The target is holo-[acyl-carrier-protein] synthase from a bacterium, the enzyme that attaches the phosphopantetheine arm to acyl carrier protein; the chain shown may be one domain of it. The binder is a nanobody, a single antibody domain that reaches its target mostly through loops, above all the third one, CDR3. Every structure and outcome here is computed, none is measured, so whether any of these designs really binds is unknown.

Target sequence: MRVGCDIIAISRIEKIHSRHGKNFLDKFLNPKEQILIKNPATLAGLWAAKEAASKALGVGICELCSFFDIEISKDEKNAPKLKYSQKITKDFNITQTSLSISHDNGFAIAIVAVV

Starting binder sequence: QVQLVESGGGLVQAGGSLKVSCAASGRIDSTYFMAWFRQAPGKEREFVSGIYWSGITRYADSVKGRFTISRDNTKNTVSLQMDSLKPEDTAVYYCAALRYGFGSYRLYFMYDYWGQGTQVTVSS

Co-folded model of the target and the binder:
Amino acid sequence: MRVGCDIIAISRIEKIHSRHGKNFLDKFLNPKEQILIKNPATLAGLWAAKEAASKALGVGICELCSFFDIEISKDEKNAPKLKYSQKITKDFNITQTSLSISHDNGFAIAIVAVV
Amino acid sequence: QVQLVESGGGLVQAGGSLKVSCAASGRIDSTYFMAWFRQAPGKEREFVSGIYWSGITRYADSVKGRFTISRDNTKNTVSLQMDSLKPEDTAVYYCAALRYGFGSYRLYFMYDYWGQGTQVTVSS
Repeated sequence: MRVGCDIIAISRIEKIHSRHGKNFLDKFLNPKEQILIKNPATLAGLWAAKEAASKALGVGICELCSFFDIEISKDEKNAPKLKYSQKITKDFNITQTSLSISHDNGFAIAIVAVV
Repeated sequence: QVQLVESGGGLVQAGGSLKVSCAASGRIDSTYFMAWFRQAPGKEREFVSGIYWSGITRYADSVKGRFTISRDNTKNTVSLQMDSLKPEDTAVYYCAALRYGFGSYRLYFMYDYWGQGTQVTVSS
């Protein structure tokens, strides 16, 4: 089992988004994921989730694992879900993933477990 | 506050070498990943190379094997040795500092501090 975690200040992500707009969003979120943004906290949560997912592989965001190798969605109960690209799934022998996102006191935290 | 000052840019013929340096001052410490970005006219700043306090390095694919980054934590300097230069390497080279965590070091808008840049021109 592999685990990745990330924490980030919501205000940091909000500042970058305010400054760079859709150019920032387009660097790490596909159109379906951008629809998930409801407020600065959810945006920071999406960032933390992708960082945590890449850390769970032991590599971080790099040539081996881009932001677009990681897809965040919601299930029918509105719980966040995470899927790696087919290439990453094969390369790292991934059979199961789990994602949890939490917010408190101006921070977003995400935890990703991979089997 | 962190201040970054680049030096060492200039004109060089293709195939030649050049070293650019970055002097960091202010409250710089072990939490900073130090990086070089470059910007050609009409393009976004693109990641070239970076180095952690520990000495672990990162390189863009386009410069691997040709460029070597180093840092001196005692003098708070970061250097980029650029060998086998090509006309495509012509750009303004910027020193930048990213504090805290692993955020994507390849994305220029994540960086907290920037130098004013130094011009590198590679003639054919």

Residues are numbered sequentially along each chain. What does the site on the target look like? Mostly it is helical: R12, I13 and I16, then H20, N23, F24 and K27, then W47, E51, S54 and K55, with F67 close by. Strand residues D6 and I8 and the loop G60 to E63 complete it. It mixes greasy patches with charges of both signs. In the starting model, binder framework residue E44 pairs with target K27 and hydrogen-bonds to N23, while CDR3 covers much of the rest, with R106 forming a salt bridge to E63.

Trial 1 makes one change in CDR3, L107E. The old leucine packs against target K27, W47 and F67. Can an acid take its place, perhaps drawn by the lysine?

Result: predicted affinity falls, and the running best stays the starting design. The model finds no reliable placement for E107, so its contacts can't be read. A likely reason is that a charged side chain suits W47 and F67 poorly.

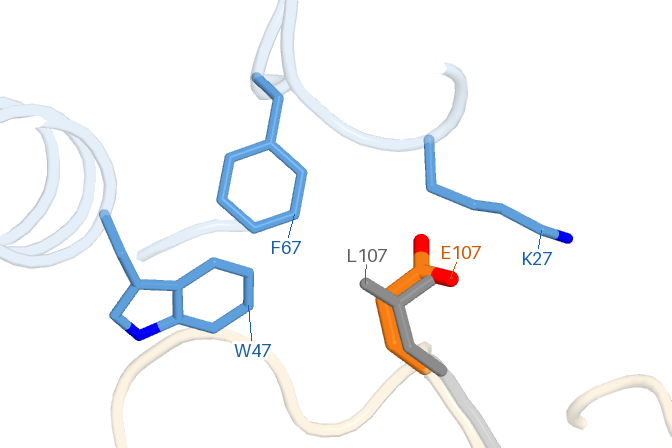
L107E in close-up, with the old side chain in gray, the new one in orange and target residues K27, W47 and F67 in blue. Throughout, dashed lines are the polar contacts of just the one model drawn; the description keeps to bonds found in a majority of the models.

Trial 2 makes three changes in CDR3: R99E, F102H and F109Y. In the running best, R99 grazes target R12, F102 grazes K55, and F109 packs on I16, H20, F24 and K27. What happens when all three change together?

Result: the modelled interface deteriorates, and the running best is unchanged. None of the new residues is placed with confidence, so the contacts offer no explanation, and the trial can't say which change does the harm.

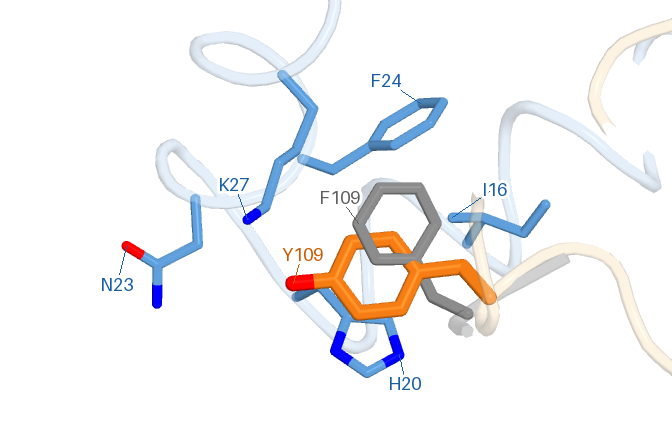
F109Y in close-up, with target residues I16, H20, N23, F24 and K27.

Trial 3 also works in CDR3, with R99F, Y100E and F102I. R99 and F102 have only slight contact with the target, at R12 and K55 respectively, and Y100 has no steady contact. Does this stretch care what it carries?

Result: predicted affinity holds level, and the running best stays as it is. F99 and E100 make no steady contact, while I102 just reaches R12. Little contact is exchanged for little contact, which probably accounts for the tie.

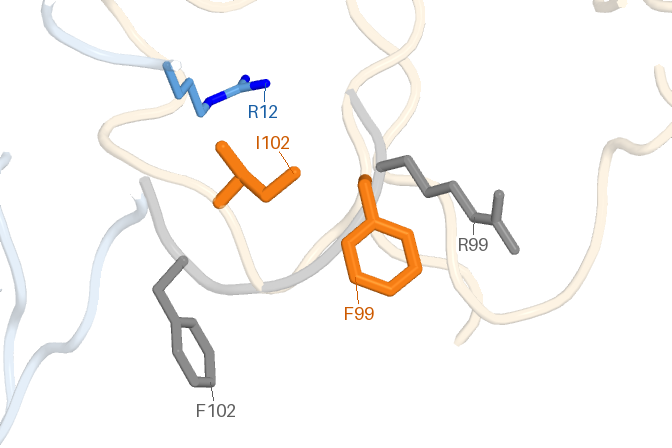
F102I and R99F in close-up near target residue R12, with the old binder laid onto the new pose.

Trial 4 brings F102S, G103L and L107W. F102 lightly touches K55, G103 gives a backbone hydrogen bond to target E51, and L107 packs on K27, W47 and F67. Is there room for more bulk at 103 and 107?

Result: the modelled interface gets worse, and the changes are dropped. No new residue has a trustworthy position. Added size at 103 and 107 may be hard to fit, but the three changes can't be separated.

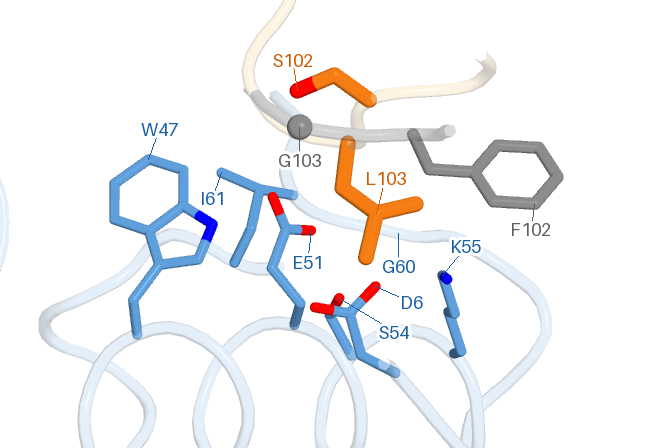
G103L and F102S in close-up, the variant laid onto the earlier design's pose, with target residues D6, W47, E51, S54, K55, G60 and I61.

Trial 5 asks about a single position in CDR3: Y100D. The tyrosine has no steady contact with the target. Does swapping a large aromatic ring for a small acid matter here?

Result: there is no real shift in predicted affinity, and Y100 stays in the running best. D100 finds no steady contact either, so the side chain probably has little to act on.

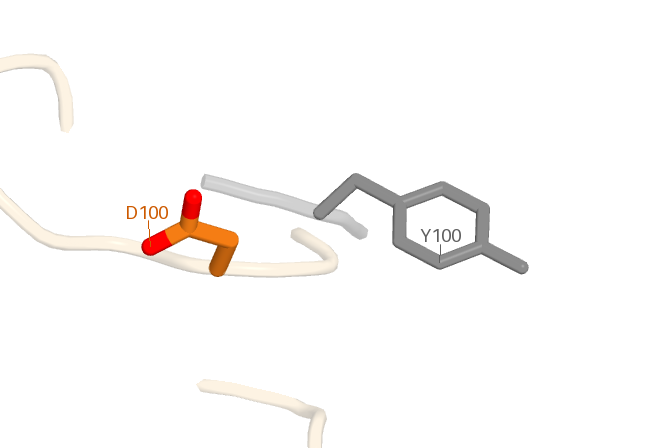
Y100D in close-up, where no target residue is close enough to be drawn.

Trial 6 combines S104G, Y105N and D112E, all in CDR3. S104 makes a backbone hydrogen bond to E51 and packs on target I61 and F67; Y105 brushes I61 and C62; D112 brushes R12. How much does trimming these contacts cost?

Result: the modelled interface comes out about even, and the running best is kept. G104 retains the backbone hydrogen bond but not the packing, and N105 and E112 lose steady contact. Binder D61 also no longer sits near E63, an acid of like charge, and that relief may offset some of the loss.

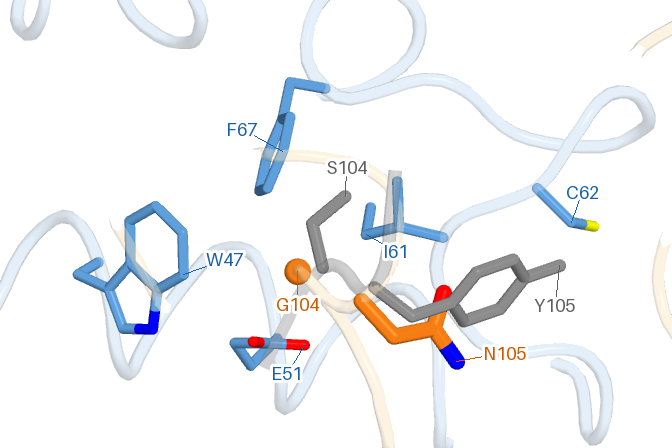
S104G and Y105N in close-up, with target residues W47, E51, I61, C62 and F67.

Trial 7 sets L98Q, R99E and S104T together. L98 and R99 each barely reach R12, while S104 has its backbone hydrogen bond to E51 and its packing on I61 and F67. Do a polar residue, an acid and a slightly larger side chain help?

Result: predicted affinity drops, and nothing is carried forward. The model is unsure where all three new residues go, so the contacts don't explain the fall, and no single change can be blamed.

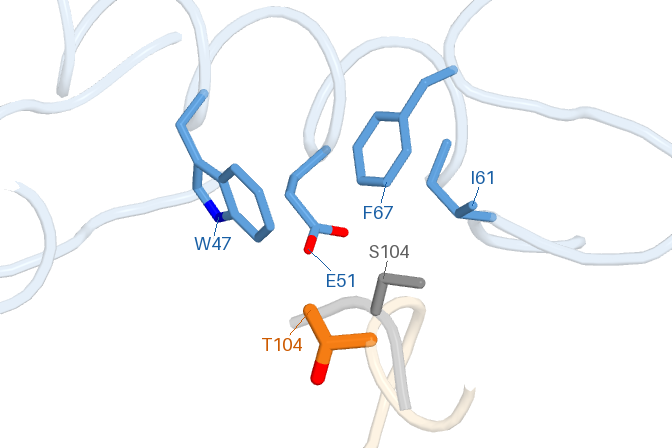
S104T in close-up, with target residues W47, E51, I61 and F67.

Trial 8 changes F102M, S104A and F109H. F102 touches K55 lightly, S104 hydrogen-bonds to E51 through its backbone and packs on I61 and F67, and F109 packs on I16, H20, F24 and K27. Can CDR3 give up two aromatic rings and a hydroxyl?

Result: the modelled interface improves, and all three changes enter the running best. M102 packs on R12 and W47, A104 on W47 and F67, and H109 on H20, N23, F24 and K27, with a hydrogen bond to N23. Elsewhere, the R99 backbone bonds to R12 and Y108 reaches H20 and N23, while the M110 backbone loses its bond to R12. Histidine's mix of ring and polarity plausibly suits the N23 region, but the gain belongs to the three together.

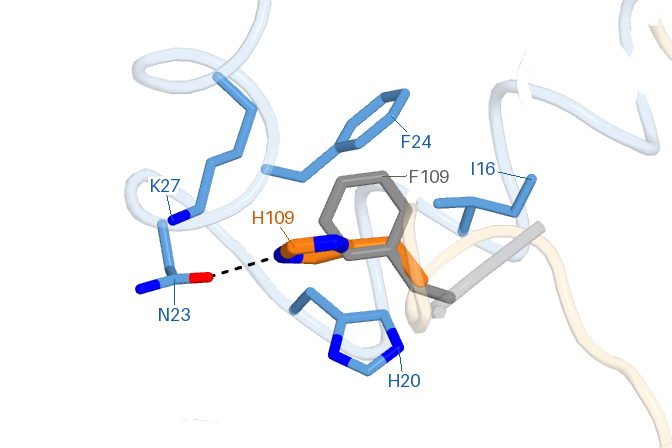
F109H in close-up, with target residues I16, H20, N23, F24 and K27.

Trial 9 makes the change G103T. In the running best, G103 has only slight contact with E51 and I61. Is a small side chain with a hydroxyl worth adding at this point in the loop?

Result: predicted affinity rises, and T103 joins the running best. Its backbone and side chain both hydrogen-bond to E51, the side chain also bonds to the backbone of I61, and it packs on E51, K55 and G60. A104 now packs on I61 too. The likely reason is that threonine is small and polar enough to use these partners.

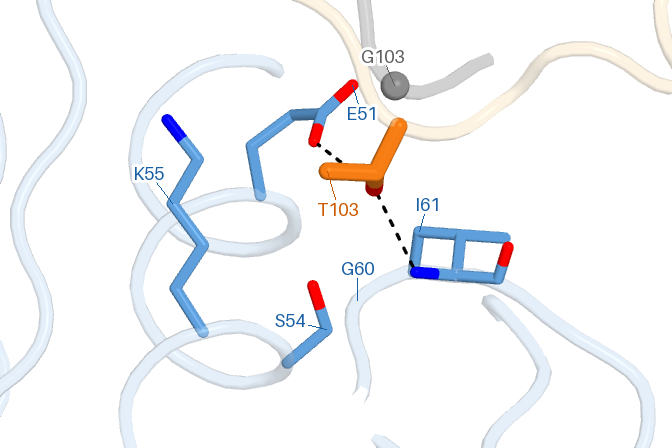
G103T in close-up, with target residues E51, S54, K55, G60 and I61.

Trial 10 returns to that position with T103E. The threonine holds the hydrogen bonds and packing just described. K55 is positive and E51 negative, so which one decides how an acid fares?

Result: the modelled interface deteriorates, and T103 remains. E103 still packs on E51 and K55, but the hydrogen bonds are gone, as is A104's packing on I61. Those losses, and an acid set beside acidic E51, probably outweigh any pull from K55.

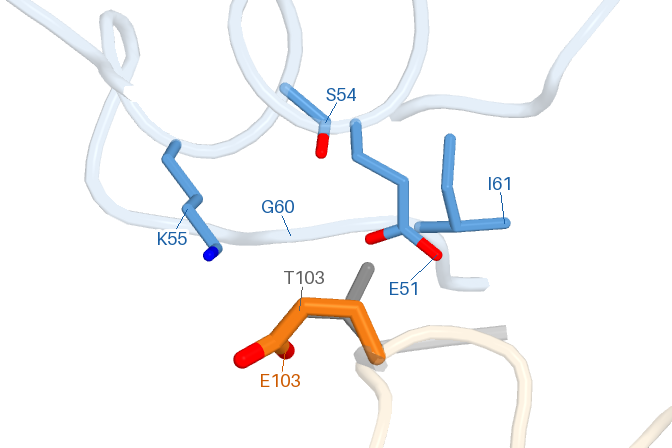
T103E in close-up, with target residues E51, S54, K55, G60 and I61.

Trial 11 tests M110L near the end of CDR3. The methionine packs on I16 and W47. Does another greasy side chain, with a different shape, do the same job?

Result: predicted affinity goes up, and L110 is carried forward. It packs on W47 but no longer on I16, while the backbone of Y100 gains a hydrogen bond to R12. That new bond may help, though the contacts don't fully explain the gain.

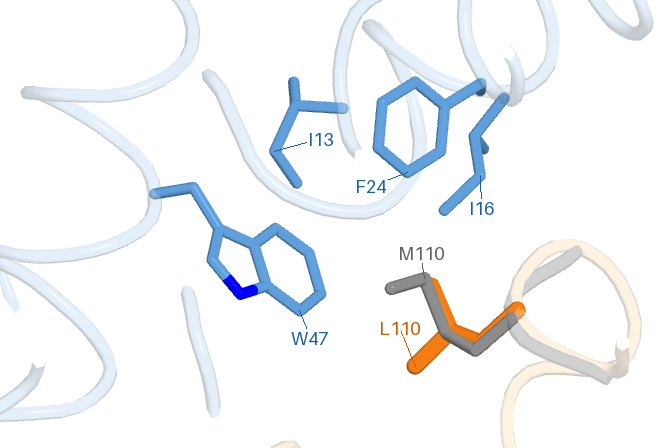
M110L in close-up, with target residues I13, I16, F24 and W47.

Trial 12 pairs M34L in CDR1 with Y100D and G101R in CDR3. M34 has no steady contact, Y100 hydrogen-bonds to R12 through its backbone, and G101 skims D6 and R12. What do an acid and a base side by side do near R12?

Result: the two designs come out nearly equal, so the running best doesn't change. D100 forms a salt bridge with R12, and the A104 backbone bonds to E51, but L34 and R101 make no steady contact. The new salt bridge may be balancing a cost elsewhere in the set.

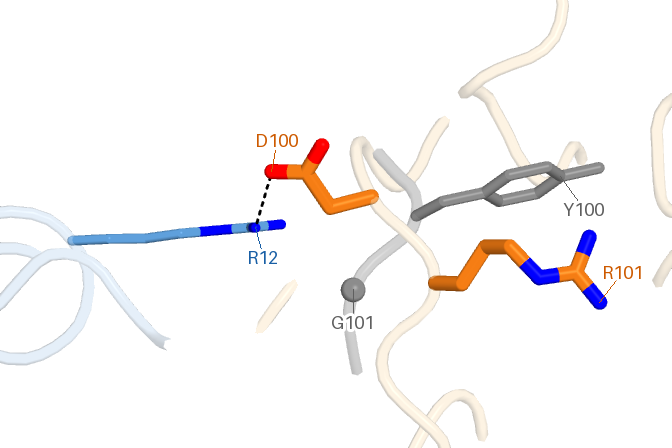
G101R and Y100D in close-up, with target residue R12.

Trial 13 cuts a side chain back with Y108S. The tyrosine packs on H20 and hydrogen-bonds to N23. Are those contacts essential?

Result: predicted affinity is essentially unchanged, and Y108 stays. S108 has no steady contact, and E44 loses its hydrogen bond to N23 as well. The contacts don't explain why so much can go at so little predicted cost.

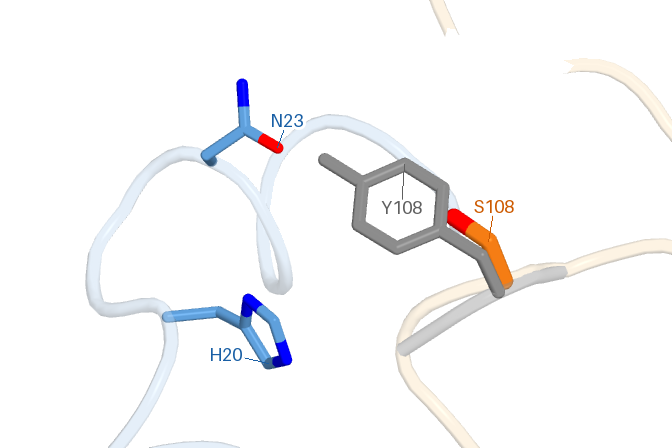
Y108S in close-up, with target residues H20 and N23.

Trial 14 takes G101R alone. The glycine lightly touches D6 and R12. Would a long, positive side chain find the acid or meet the base?

Result: the modelled interface weakens, and G101 is kept. R101 only grazes K55, and the backbones of R99 and Y100 both lose their hydrogen bonds to R12. A bulky positive residue among positive neighbours is a plausible cause.

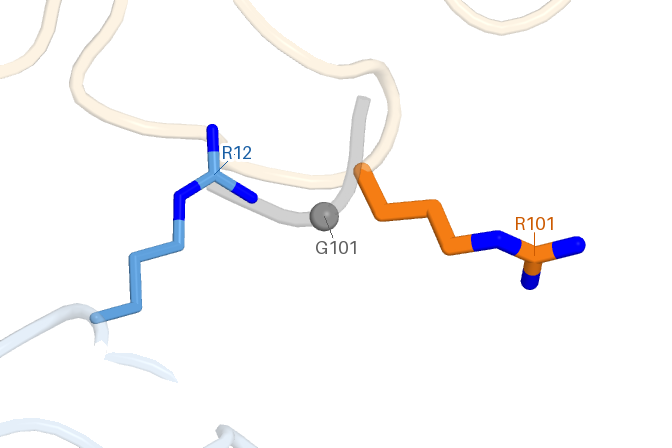
G101R in close-up, with target residue R12.

Trial 15 makes a large change in size, A104W. The alanine packs on I61 and F67. With greasy neighbours nearby, is more surface better?

Result: predicted affinity falls, and A104 stays. W104 does gain contacts, packing on W47, E51, I61 and F67 and hydrogen-bonding to E51, and M102 now reaches I16. But T103 loses its packing on G60 and its bond to the I61 backbone, perhaps because the larger residue crowds it.

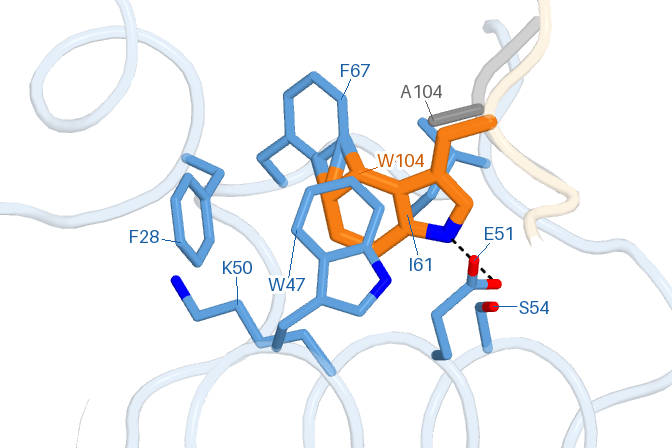
A104W in close-up, with target residues F28, W47, K50, E51, S54, I61 and F67.

Trial 16 replaces a charge with R99N. R99 hydrogen-bonds to R12 through its backbone, and its own positive charge lies near that arginine. Does removing the like charge bring relief?

Result: the modelled interface is worse for it, and R99 remains. N99 keeps the same backbone hydrogen bond, so the listed contacts don't explain the loss.

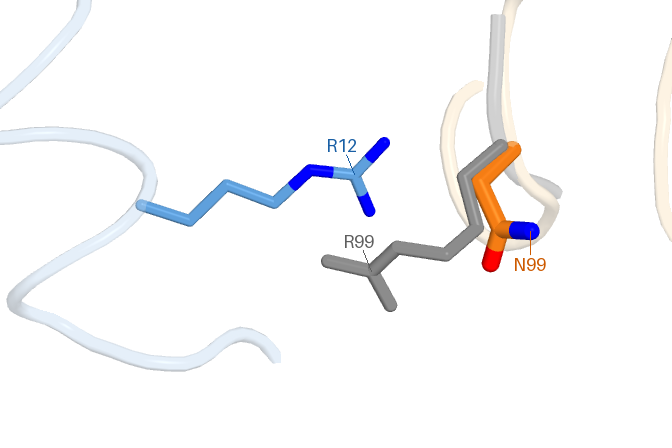
R99N in close-up, with target residue R12.

Trial 17 puts Y100D into the running best by itself. Y100 now hydrogen-bonds to R12 through its backbone. Does the side chain matter any more than it did in the starting design?

Result: predicted affinity stays where it was, and so does Y100. D100 makes the same backbone hydrogen bond, which probably explains why the side chain counts for little.

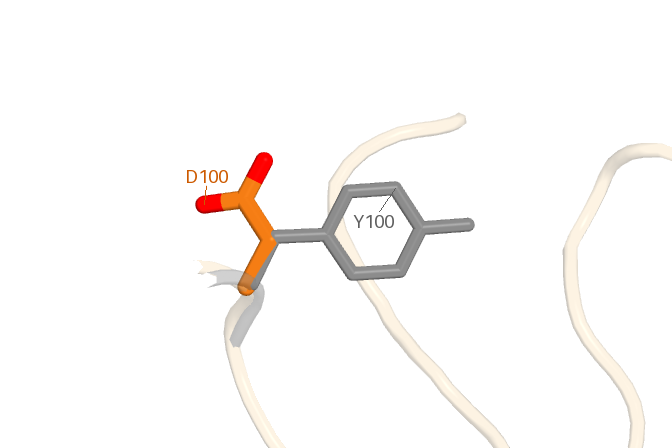
Y100D in close-up, where no target residue is close enough to be drawn.

Trial 18 changes Y100Q, M102F and L110I. Y100 has its backbone bond to R12, M102 packs on I8, R12 and W47, and L110 packs on W47. F102 is the starting residue, but its surroundings have changed, so does it behave differently now?

Result: the modelled interface improves, and all three changes are carried forward. Q100 keeps the backbone bond. F102 packs on I8, R12, I13, I16 and W47, I110 packs on I16 and W47, and D112 gains a salt bridge with R12. Broader greasy contact is a likely contributor, though the trial doesn't divide the credit.

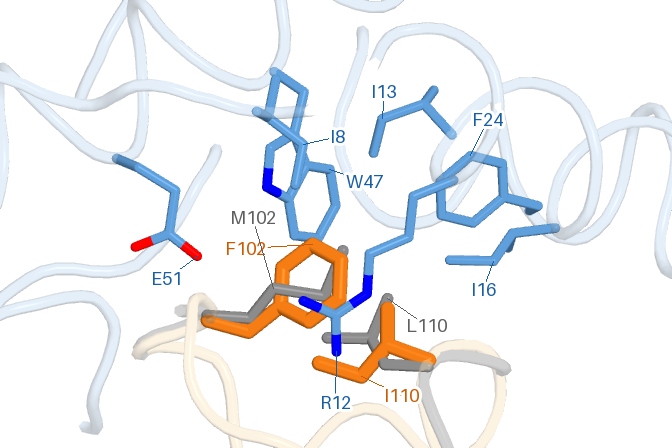
M102F and L110I in close-up, with target residues I8, R12, I13, I16, F24, W47 and E51.

That was the last trial, and its design is the overall best, predicted to be far better than the start. It differs by Y100Q, G103T, S104A, F109H and M110I.

Final binder sequence: QVQLVESGGGLVQAGGSLKVSCAASGRIDSTYFMAWFRQAPGKEREFVSGIYWSGITRYADSVKGRFTISRDNTKNTVSLQMDSLKPEDTAVYYCAALRQGFTAYRLYHIYDYWGQGTQVTVSS

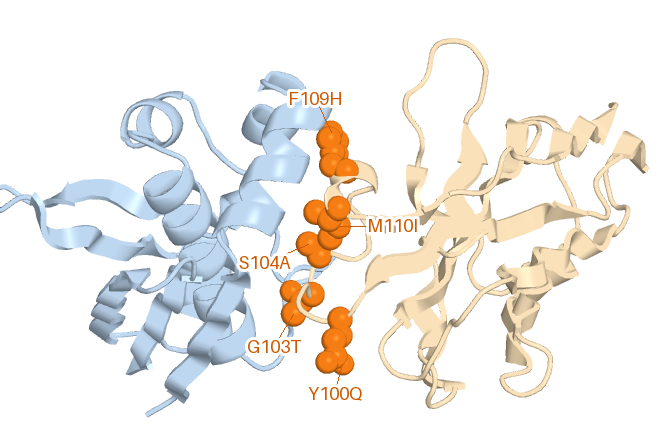
The whole final complex, with the target in pale blue, the binder in pale orange and the side chains that differ from the start as orange spheres.

What, then, does this target want from a binder? The predictions favor a CDR3 that sets greasy side chains against the patch around I16, W47 and F67. Position 107 favors leucine: glutamate alone does worse, and tryptophan fails in company. Position 110 favors a branched aliphatic residue, with leucine beating methionine by itself and isoleucine arriving in a winning set. Phenylalanine at 102 belongs to the best design, but it was never tested alone.

Beside E51 and I61, the predictions favor threonine at 103 over both glycine and glutamate, each compared singly. At 104 they favor something small: tryptophan alone does worse, though alanine's own share is unproven. Near N23, histidine at 109 looks suitable, again only as part of a set, while Y108 seems dispensable.

Around R12, backbone hydrogen bonds recur in the better designs. Position 100 tolerates varied side chains, 101 favors glycine over arginine when tested singly, and 99 favors arginine over asparagine for reasons the contacts don't show. E44 and R106 pair with K27 and E63 throughout the final interface, but neither was ever changed, so their worth is untested. What the predictions advise against is an acid at 103 or 107, bulk at 104, and added positive charge at 101.